# A Helical Minibinder Against Single-Stranded DNA-Binding Protein

The binder covers a face of single-stranded DNA-binding protein built from β-strands and the loops between them. Aromatic and aliphatic side chains lie exposed there among lysines and arginines, and acidic residues project from the loops. The binder, a helical protein of 78 residues, meets this surface mainly through its second and third helices.

Target sequence: MSNFRNHVQLIGNVGEDPKITLLDGDRKVANFPMATNEYYTNAKGEKVQNTDWHQVVAWGKTADILEKYTAKGSEIGVRGKIKTRTYTTEDGNQRYVTEVVADEVLLMGSKPITDTAKASNEKPSSSKRTSAQKDA

Starting binder: GLRVLEARMRRILRRAPPEMRPKLRRIFAKLLRDGRELLRKYARDPSPVARNWARDFVAQALDMVEDELARRARRAAQ

Predicted starting complex, target first:
């Protein structure tokens, strides 16, 4: 309730294995892209998929959970807030990045894909499909 | 892209206390490996979000390192 001013809840898929940065044991951060999909039927009766990508950052215990229990393809929920981070390149230019800062992760059931066990079962290796789809 | 961030890493190392430099070199080497892997992996991906993510994650990690160095410098001066 107190987070109503800035509250984000997303359910979707981890787009890349979370990247972990660890300083001297004091600080851990996890970074990964996350996809959310919307499905609807347009006015022509065509089924449409809209995918949005989100940059997700997590710290501490939440980062530990992501490191241990998620991988590319994992379906998860995240809850937290959005923040705009800036960073300065060596030439002085600023880049603005809006990130979801997750303070809670929900593991959505299906076991994360292990690289060895899944390889023989996958269809194409490419990560995306368009309207051609196939994996019902 | 990563070339600019590599130059930033070298500047951080020159300004860091000598005792921290070996640890920072290991962190930076890992960041560069991961960043280059992601840039290659997404070279054929049409999405600029995926390509930008590889740089954004490295830059965010460098911000964390600089914040920590600044914290330690303030404590050492007290």
């Amino acid at each position: 309730m107190s987070n109503f001013r800035n509250h984000v809840q997303l359910i979707g898929n981890v787009g890349e294995d979370p990247k972990i940065t660890l300083l001297d044991g004091d600080r851990k951060v996890a970074n990964f892209p996350m996809a959310t999909n919307e499905y609807y039927t347009n006015a022509k009766g065509e089924k449409v998929q809209n995918t949005d990508w989100h940059q997700v950052v997590a710290w501490g215990k939440t980062a530990d959970i992501l490191e241990k229990y998620t991988a590319k393809g994992s379906e998860i929920g995240v809850r937290g807030k959005i923040k705009t981070r800036t960073y300065t390149t060596e030439d002085g230019n600023q880049r603005y990045v809006t990130e979801v800062v997750a303070d809670e992760v929900l593991l959505m059931g299906s076991k994360p894909i292990t690289d060895t066990a899944k390889a023989s079962n996958e269809k194409p290796s490419s990560s995306k499909r368009t309207s051609a789809q196939k994996d019902a | 892209g990563l070339r600019v961030l590599e130059a930033r890493m070298r500047r951080i190392l020159r300004r860091a206390p000598p005792e921290m430099r070996p640890k920072l070199r290991r962190i930076f080497a890992k960041l560069l490996r991961d960043g280059r892997e992601l840039l290659r992996k997404y070279a054929r991906d049409p999405s600029p979000v995926a390509r930008n993510w590889a740089r954004d994650f490295v830059a965010q990690a460098l911000d964390m390192v600089e914040d920590e160095l600044a914290r330690r410098a303030r404590r050492a001066a007290q």

Each mutant is compared with the current lead, the best design up to that point. All structures and effects on binding come from computation, not experiment.

## The middle of helix 3

The first mutation is W53Y. The binder's Trp53 spreads its indole across target residues Glu16, Lys19, Phe32, Pro33 and Gln55. As for W53Y, the binder ends up with far worse predicted binding. Tyrosine keeps most of these neighbors and hydrogen-bonds to the backbone of target Asn31, but loses Lys19. A plausible reading is that the new bond does not repay the cost of burying a hydroxyl.

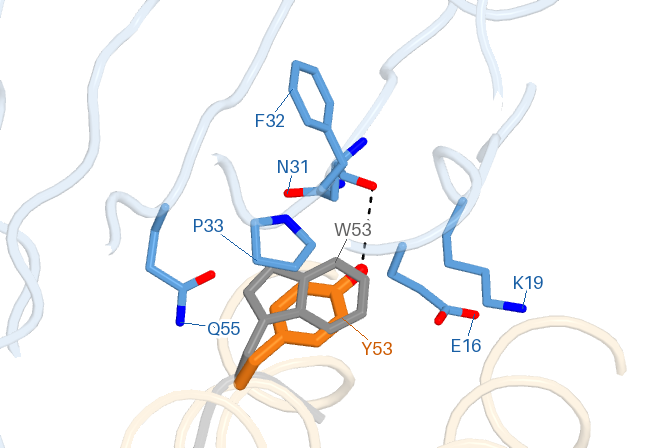
W53Y, with the old side chain in gray, the new one in orange, and target residues including Lys19, Asn31 and Pro33 in blue. Dashes in these pictures mark polar contacts in a single prediction; a bond that most other predictions lack is treated as absent in the text.

Q60N shortens the binder's Gln60, which hydrogen-bonds to target Asn31 and rests against Val57 and Arg85. What Q60N produces in the prediction is much weaker binding. Asparagine bonds instead to target Arg85 and Glu99, and its neutral amide apparently gains too little there to replace the original contacts.

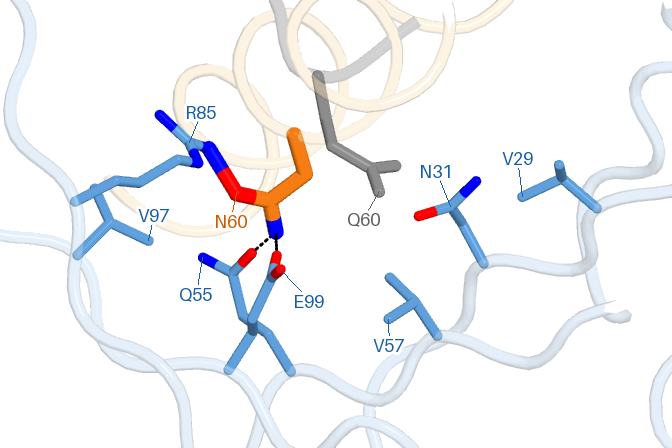
Q60N among target residues Asn31, Val57, Arg85 and Glu99.

Q60D replaces the same glutamine, the partner of target Asn31, with a short acid. Taken on its own, Q60D appears roughly binding-neutral in the model, and the lead stands. Aspartate forms a salt bridge with target Arg85, while the binder's Asp63 loses its own. The new pairing may offset both the shorter reach and the nearby negative charge of target Glu99.

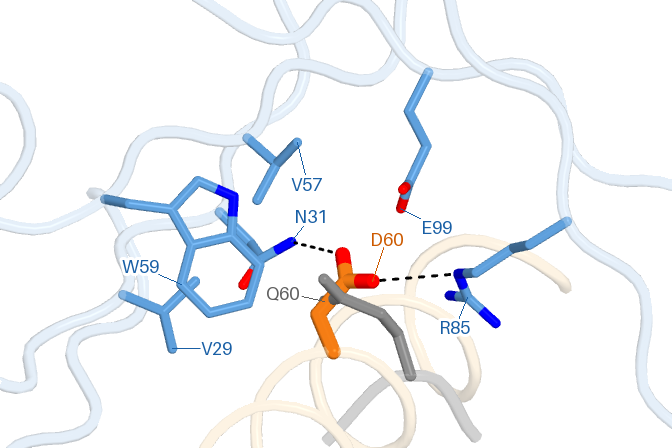
Q60D with target residues Asn31, Arg85 and Glu99.

## The flanks on helices 1 and 2

V4S places a polar group early in helix 1, where the binder's Val4 lies against target Thr89 and Glu90. Applied to the current lead, V4S is predicted to disfavor binding strongly. Serine retains only the Glu90 contact, which suggests that valine's branched, nonpolar bulk helps seat this end of the helix.

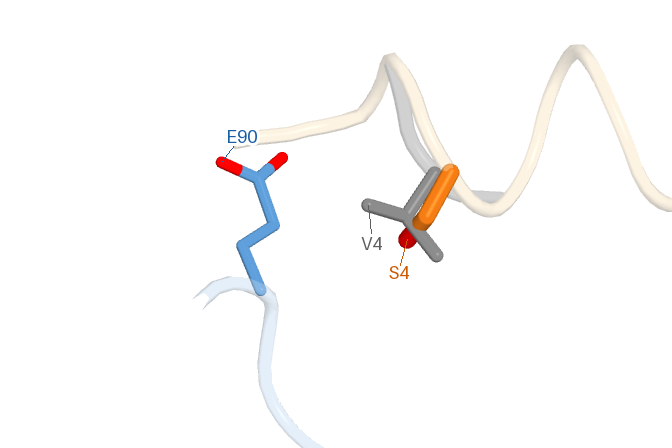
V4S beside target Glu90, with the old binder laid onto the new pose.

L31Y enlarges the binder's Leu31, a helix 2 residue that only grazes target Thr21. With L31Y, predicted binding weakens. Tyrosine both presses against Thr21 and hydrogen-bonds to it, so the contacts do not explain the loss.

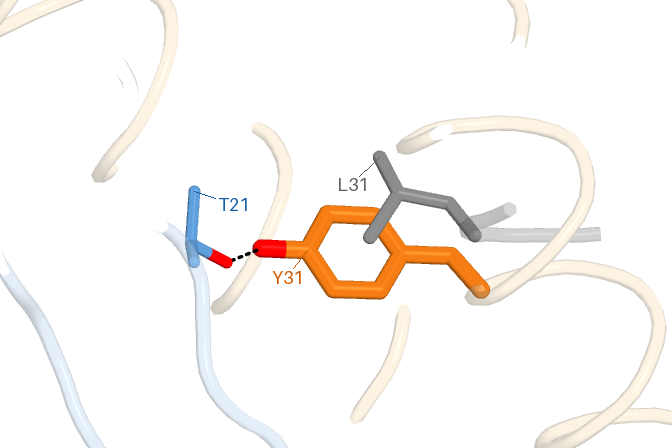
L31Y next to target Thr21.

V4A trims the binder's valine beside target Thr89 and Glu90 to a methyl group. The model's output for V4A is severely impaired binding, with no reliable placement of the binder. Since alanine and serine both fare badly, lost bulk is a likelier cause than added polarity.

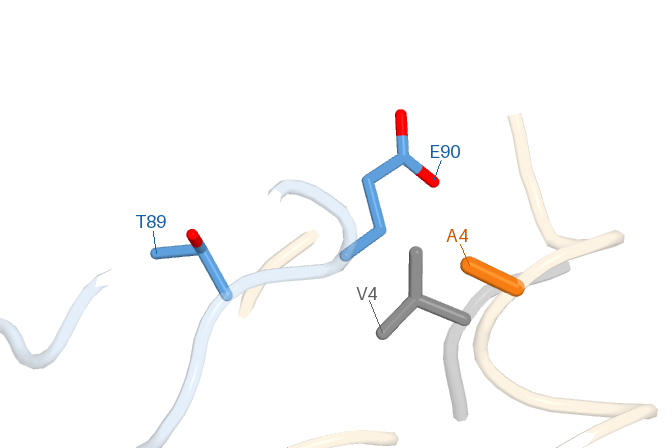
V4A with target residues Thr89 and Glu90.

## Charge pairs across the interface

D56V removes the charge of the binder's Asp56, which hydrogen-bonds to target Tyr87, pairs with Arg95 and touches Val97. As for D56V, the binder is expected to bind about as well as before, and the mutation is not kept. Valine preserves only the Val97 contact. The aspartate's polar bonds may be worth little more than the cost of stripping water from it.

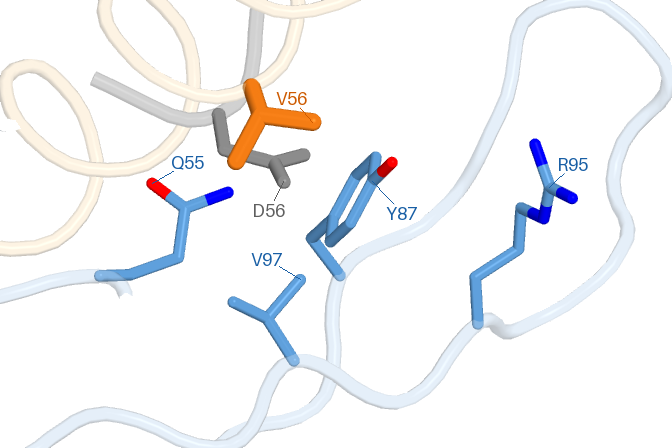
D56V among target residues Tyr87, Arg95 and Val97.

K23E reverses a charge on helix 2, where the binder's Lys23 forms a salt bridge with target Asp24. What K23E produces is tighter predicted binding, and this mutant becomes the current lead. Glutamate lies against target Leu23 and Asp24 and hydrogen-bonds to the Asp24 backbone. That fit seems to outweigh the repulsion between the acids, which water could partly screen.

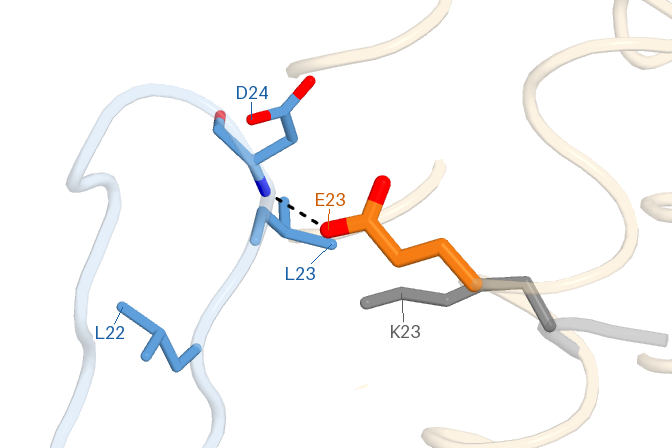
K23E beside target residues Leu22, Leu23 and Asp24.

## The C-terminal half of helix 3

Q60R puts a long, positive side chain in place of the binder's Gln60, which in this lead contacts target Val57 and Arg85. Taken on its own, Q60R appears to disfavor modelled binding heavily. Arginine makes a backbone hydrogen bond with target Arg85 and reaches Tyr87 and Val97, and the binder shifts position. The site probably cannot accommodate its length and charge in the original arrangement.

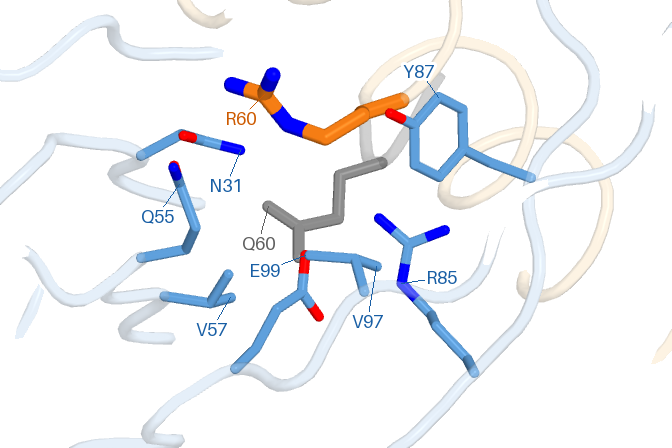
Q60R with target residues Arg85, Tyr87 and Val97.

R72L alters the binder's Arg72, which in the current lead only brushes target Leu23 and Asp24. Applied to this lead, R72L sharply disfavors computed binding and leaves the binder's position uncertain. Such light contacts hardly explain the drop, although Arg72 pairs with Asp24 in the starting design and its charge may still matter.

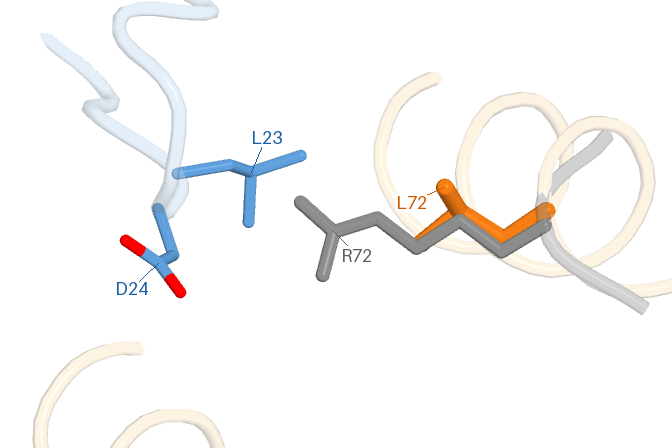
R72L near target Leu23 and Asp24, with the mutant laid onto the earlier design's pose.

Q60N now recurs in the lead carrying K23E, shortening the glutamine beside target Val57 and Arg85. With Q60N, predicted binding again weakens greatly. No dependable complex emerges, but the result supports the inference that a short, neutral amide suits this site poorly.

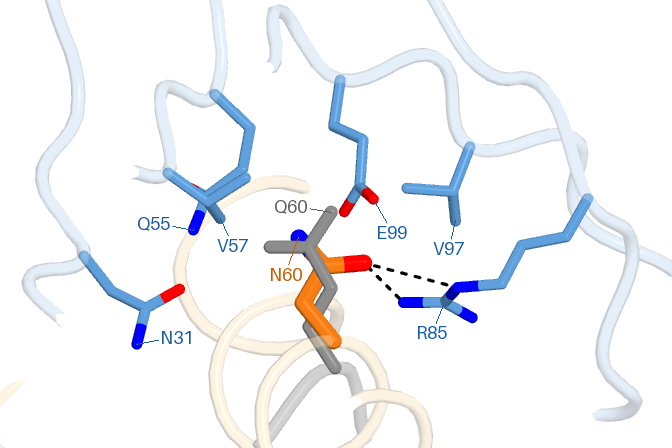
Q60N with target residues Asn31, Val57 and Arg85.

## Around the target's Tyr87

A59N adds an amide where the binder's Ala59, on helix 3, meets target Tyr87. The model's output for A59N is improved binding, and the current lead becomes K23E/A59N. Asparagine touches the same ring, while the binder's Met64 gains contact with target Arg27. A larger side chain may cover the ring more fully, though the contacts give no clear reason.

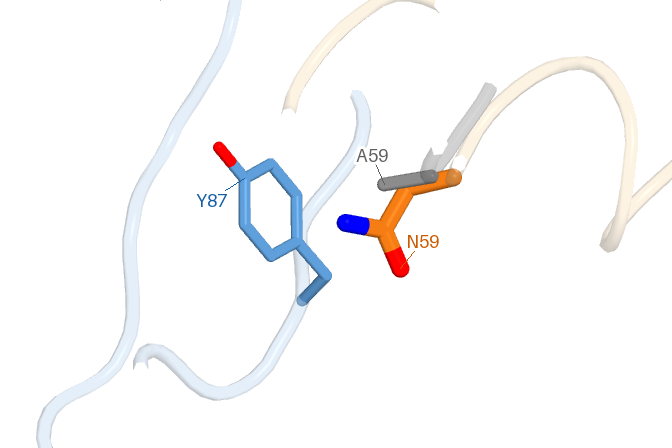
A59N against target Tyr87.

L5F introduces a ring at the binder's Leu5, a helix 1 residue in marginal contact with target Glu90. As for L5F, the binder ends up binding worse in the prediction. Phenylalanine reaches target Tyr87, but the binder's Trp53 loses target Lys19, so a gain at the edge may disturb the center.

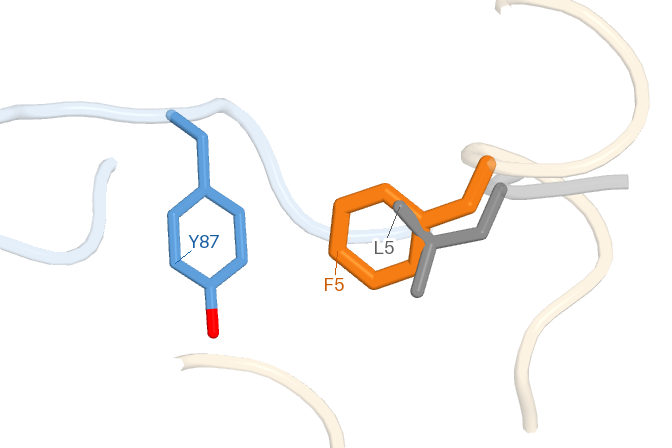
L5F beside target Tyr87.

## Around the target's Glu16, Lys19 and Pro33

K41E reverses the charge of the binder's Lys41, on helix 2, which pairs with target Glu16 but also sits near the positive Lys72. What K41E produces is far weaker computed binding, without a trustworthy bound structure. The likely cause is that attraction to Glu16 turns into repulsion.

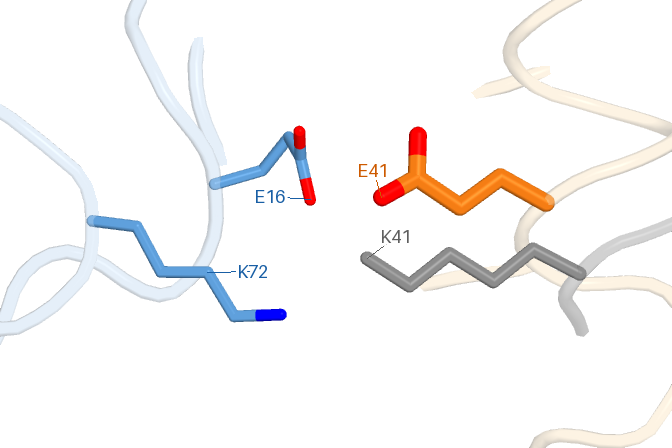
K41E with target residues Glu16 and Lys72.

F57M substitutes a flexible chain for the binder's Phe57, which leans from helix 3 onto target Lys19 and Asn31. Taken on its own, F57M appears to disfavor binding in the model. Methionine has the same neighbors, so the contacts leave the difference unexplained, though a rigid ring may fill the space better.

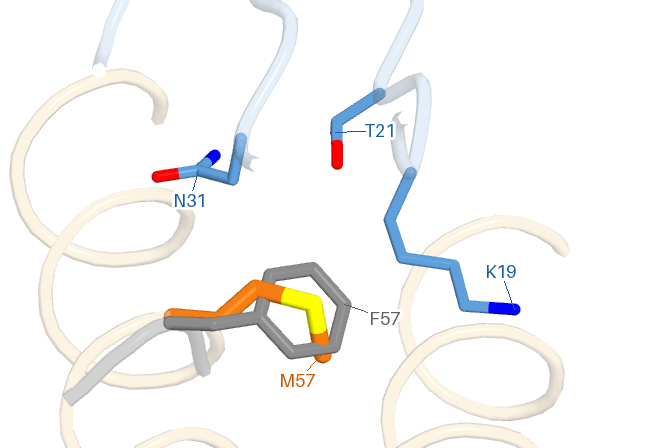
F57M among target residues Lys19, Thr21 and Asn31.

A50F enlarges the binder's Ala50, a helix 3 residue with no consistent contact with the target. Applied to the current lead, A50F is predicted to favor binding and is carried forward. The ring settles against the target's Gly15, Glu16, Pro33 and Trp53, probably burying surface that alanine cannot reach.

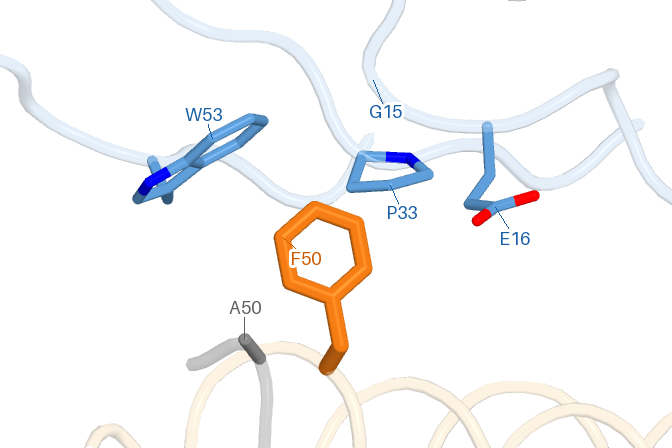
A50F with target residues Gly15, Glu16, Pro33 and Trp53.

W53F shrinks the binder's own Trp53, which now touches target Glu16, Lys19, Asn31, Phe32, Pro33 and Gln55. With W53F, predicted binding holds about steady, and the lead keeps tryptophan. Phenylalanine retains all these neighbors except Glu16. This points to the hydroxyl as tyrosine's liability, although the binder's Phe50, absent from that earlier mutant, may also help a smaller ring suffice.

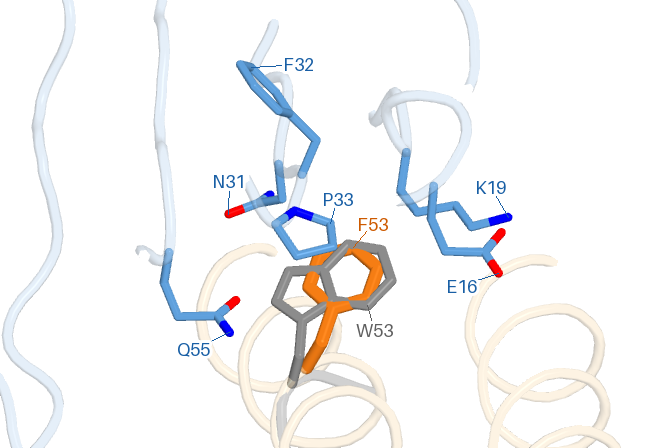
W53F among target residues Lys19, Asn31, Phe32, Pro33 and Gln55.

## The whole interface

The best design of the series is K23E/A50F/A59N. It is predicted to bind far better than the start, and its interface is modelled with confidence.

Final binder: GLRVLEARMRRILRRAPPEMRPELRRIFAKLLRDGRELLRKYARDPSPVFRNWARDFVNQALDMVEDELARRARRAAQ

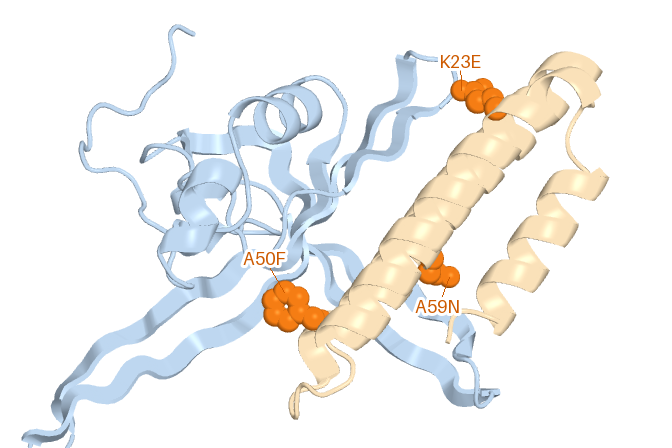
The final complex, with the target in pale blue, the binder in pale orange, and side chains that differ from the start as orange spheres.

The predictions favor an aromatic cluster on the binder's helix 3, covering the target around Glu16, Lys19 and Pro33: phenylalanine at 50 and 57, and tryptophan or phenylalanine at 53. Farther along, they favor asparagine at 59 against target Tyr87 and glutamine at 60 beside target Arg85. Aspartate at 60 and valine at 56 are each tolerated in the starting design.

Around the rim, the predictions favor the binder's Val4 near target Glu90, its Lys41 opposite target Glu16, and its Glu23 and Arg72 at the target's Asp24 loop. They argue against giving the binder a smaller residue at 4, phenylalanine at 5, tyrosine at 31 or 53, an acid at 41, methionine at 57, asparagine or arginine at 60, or leucine at 72.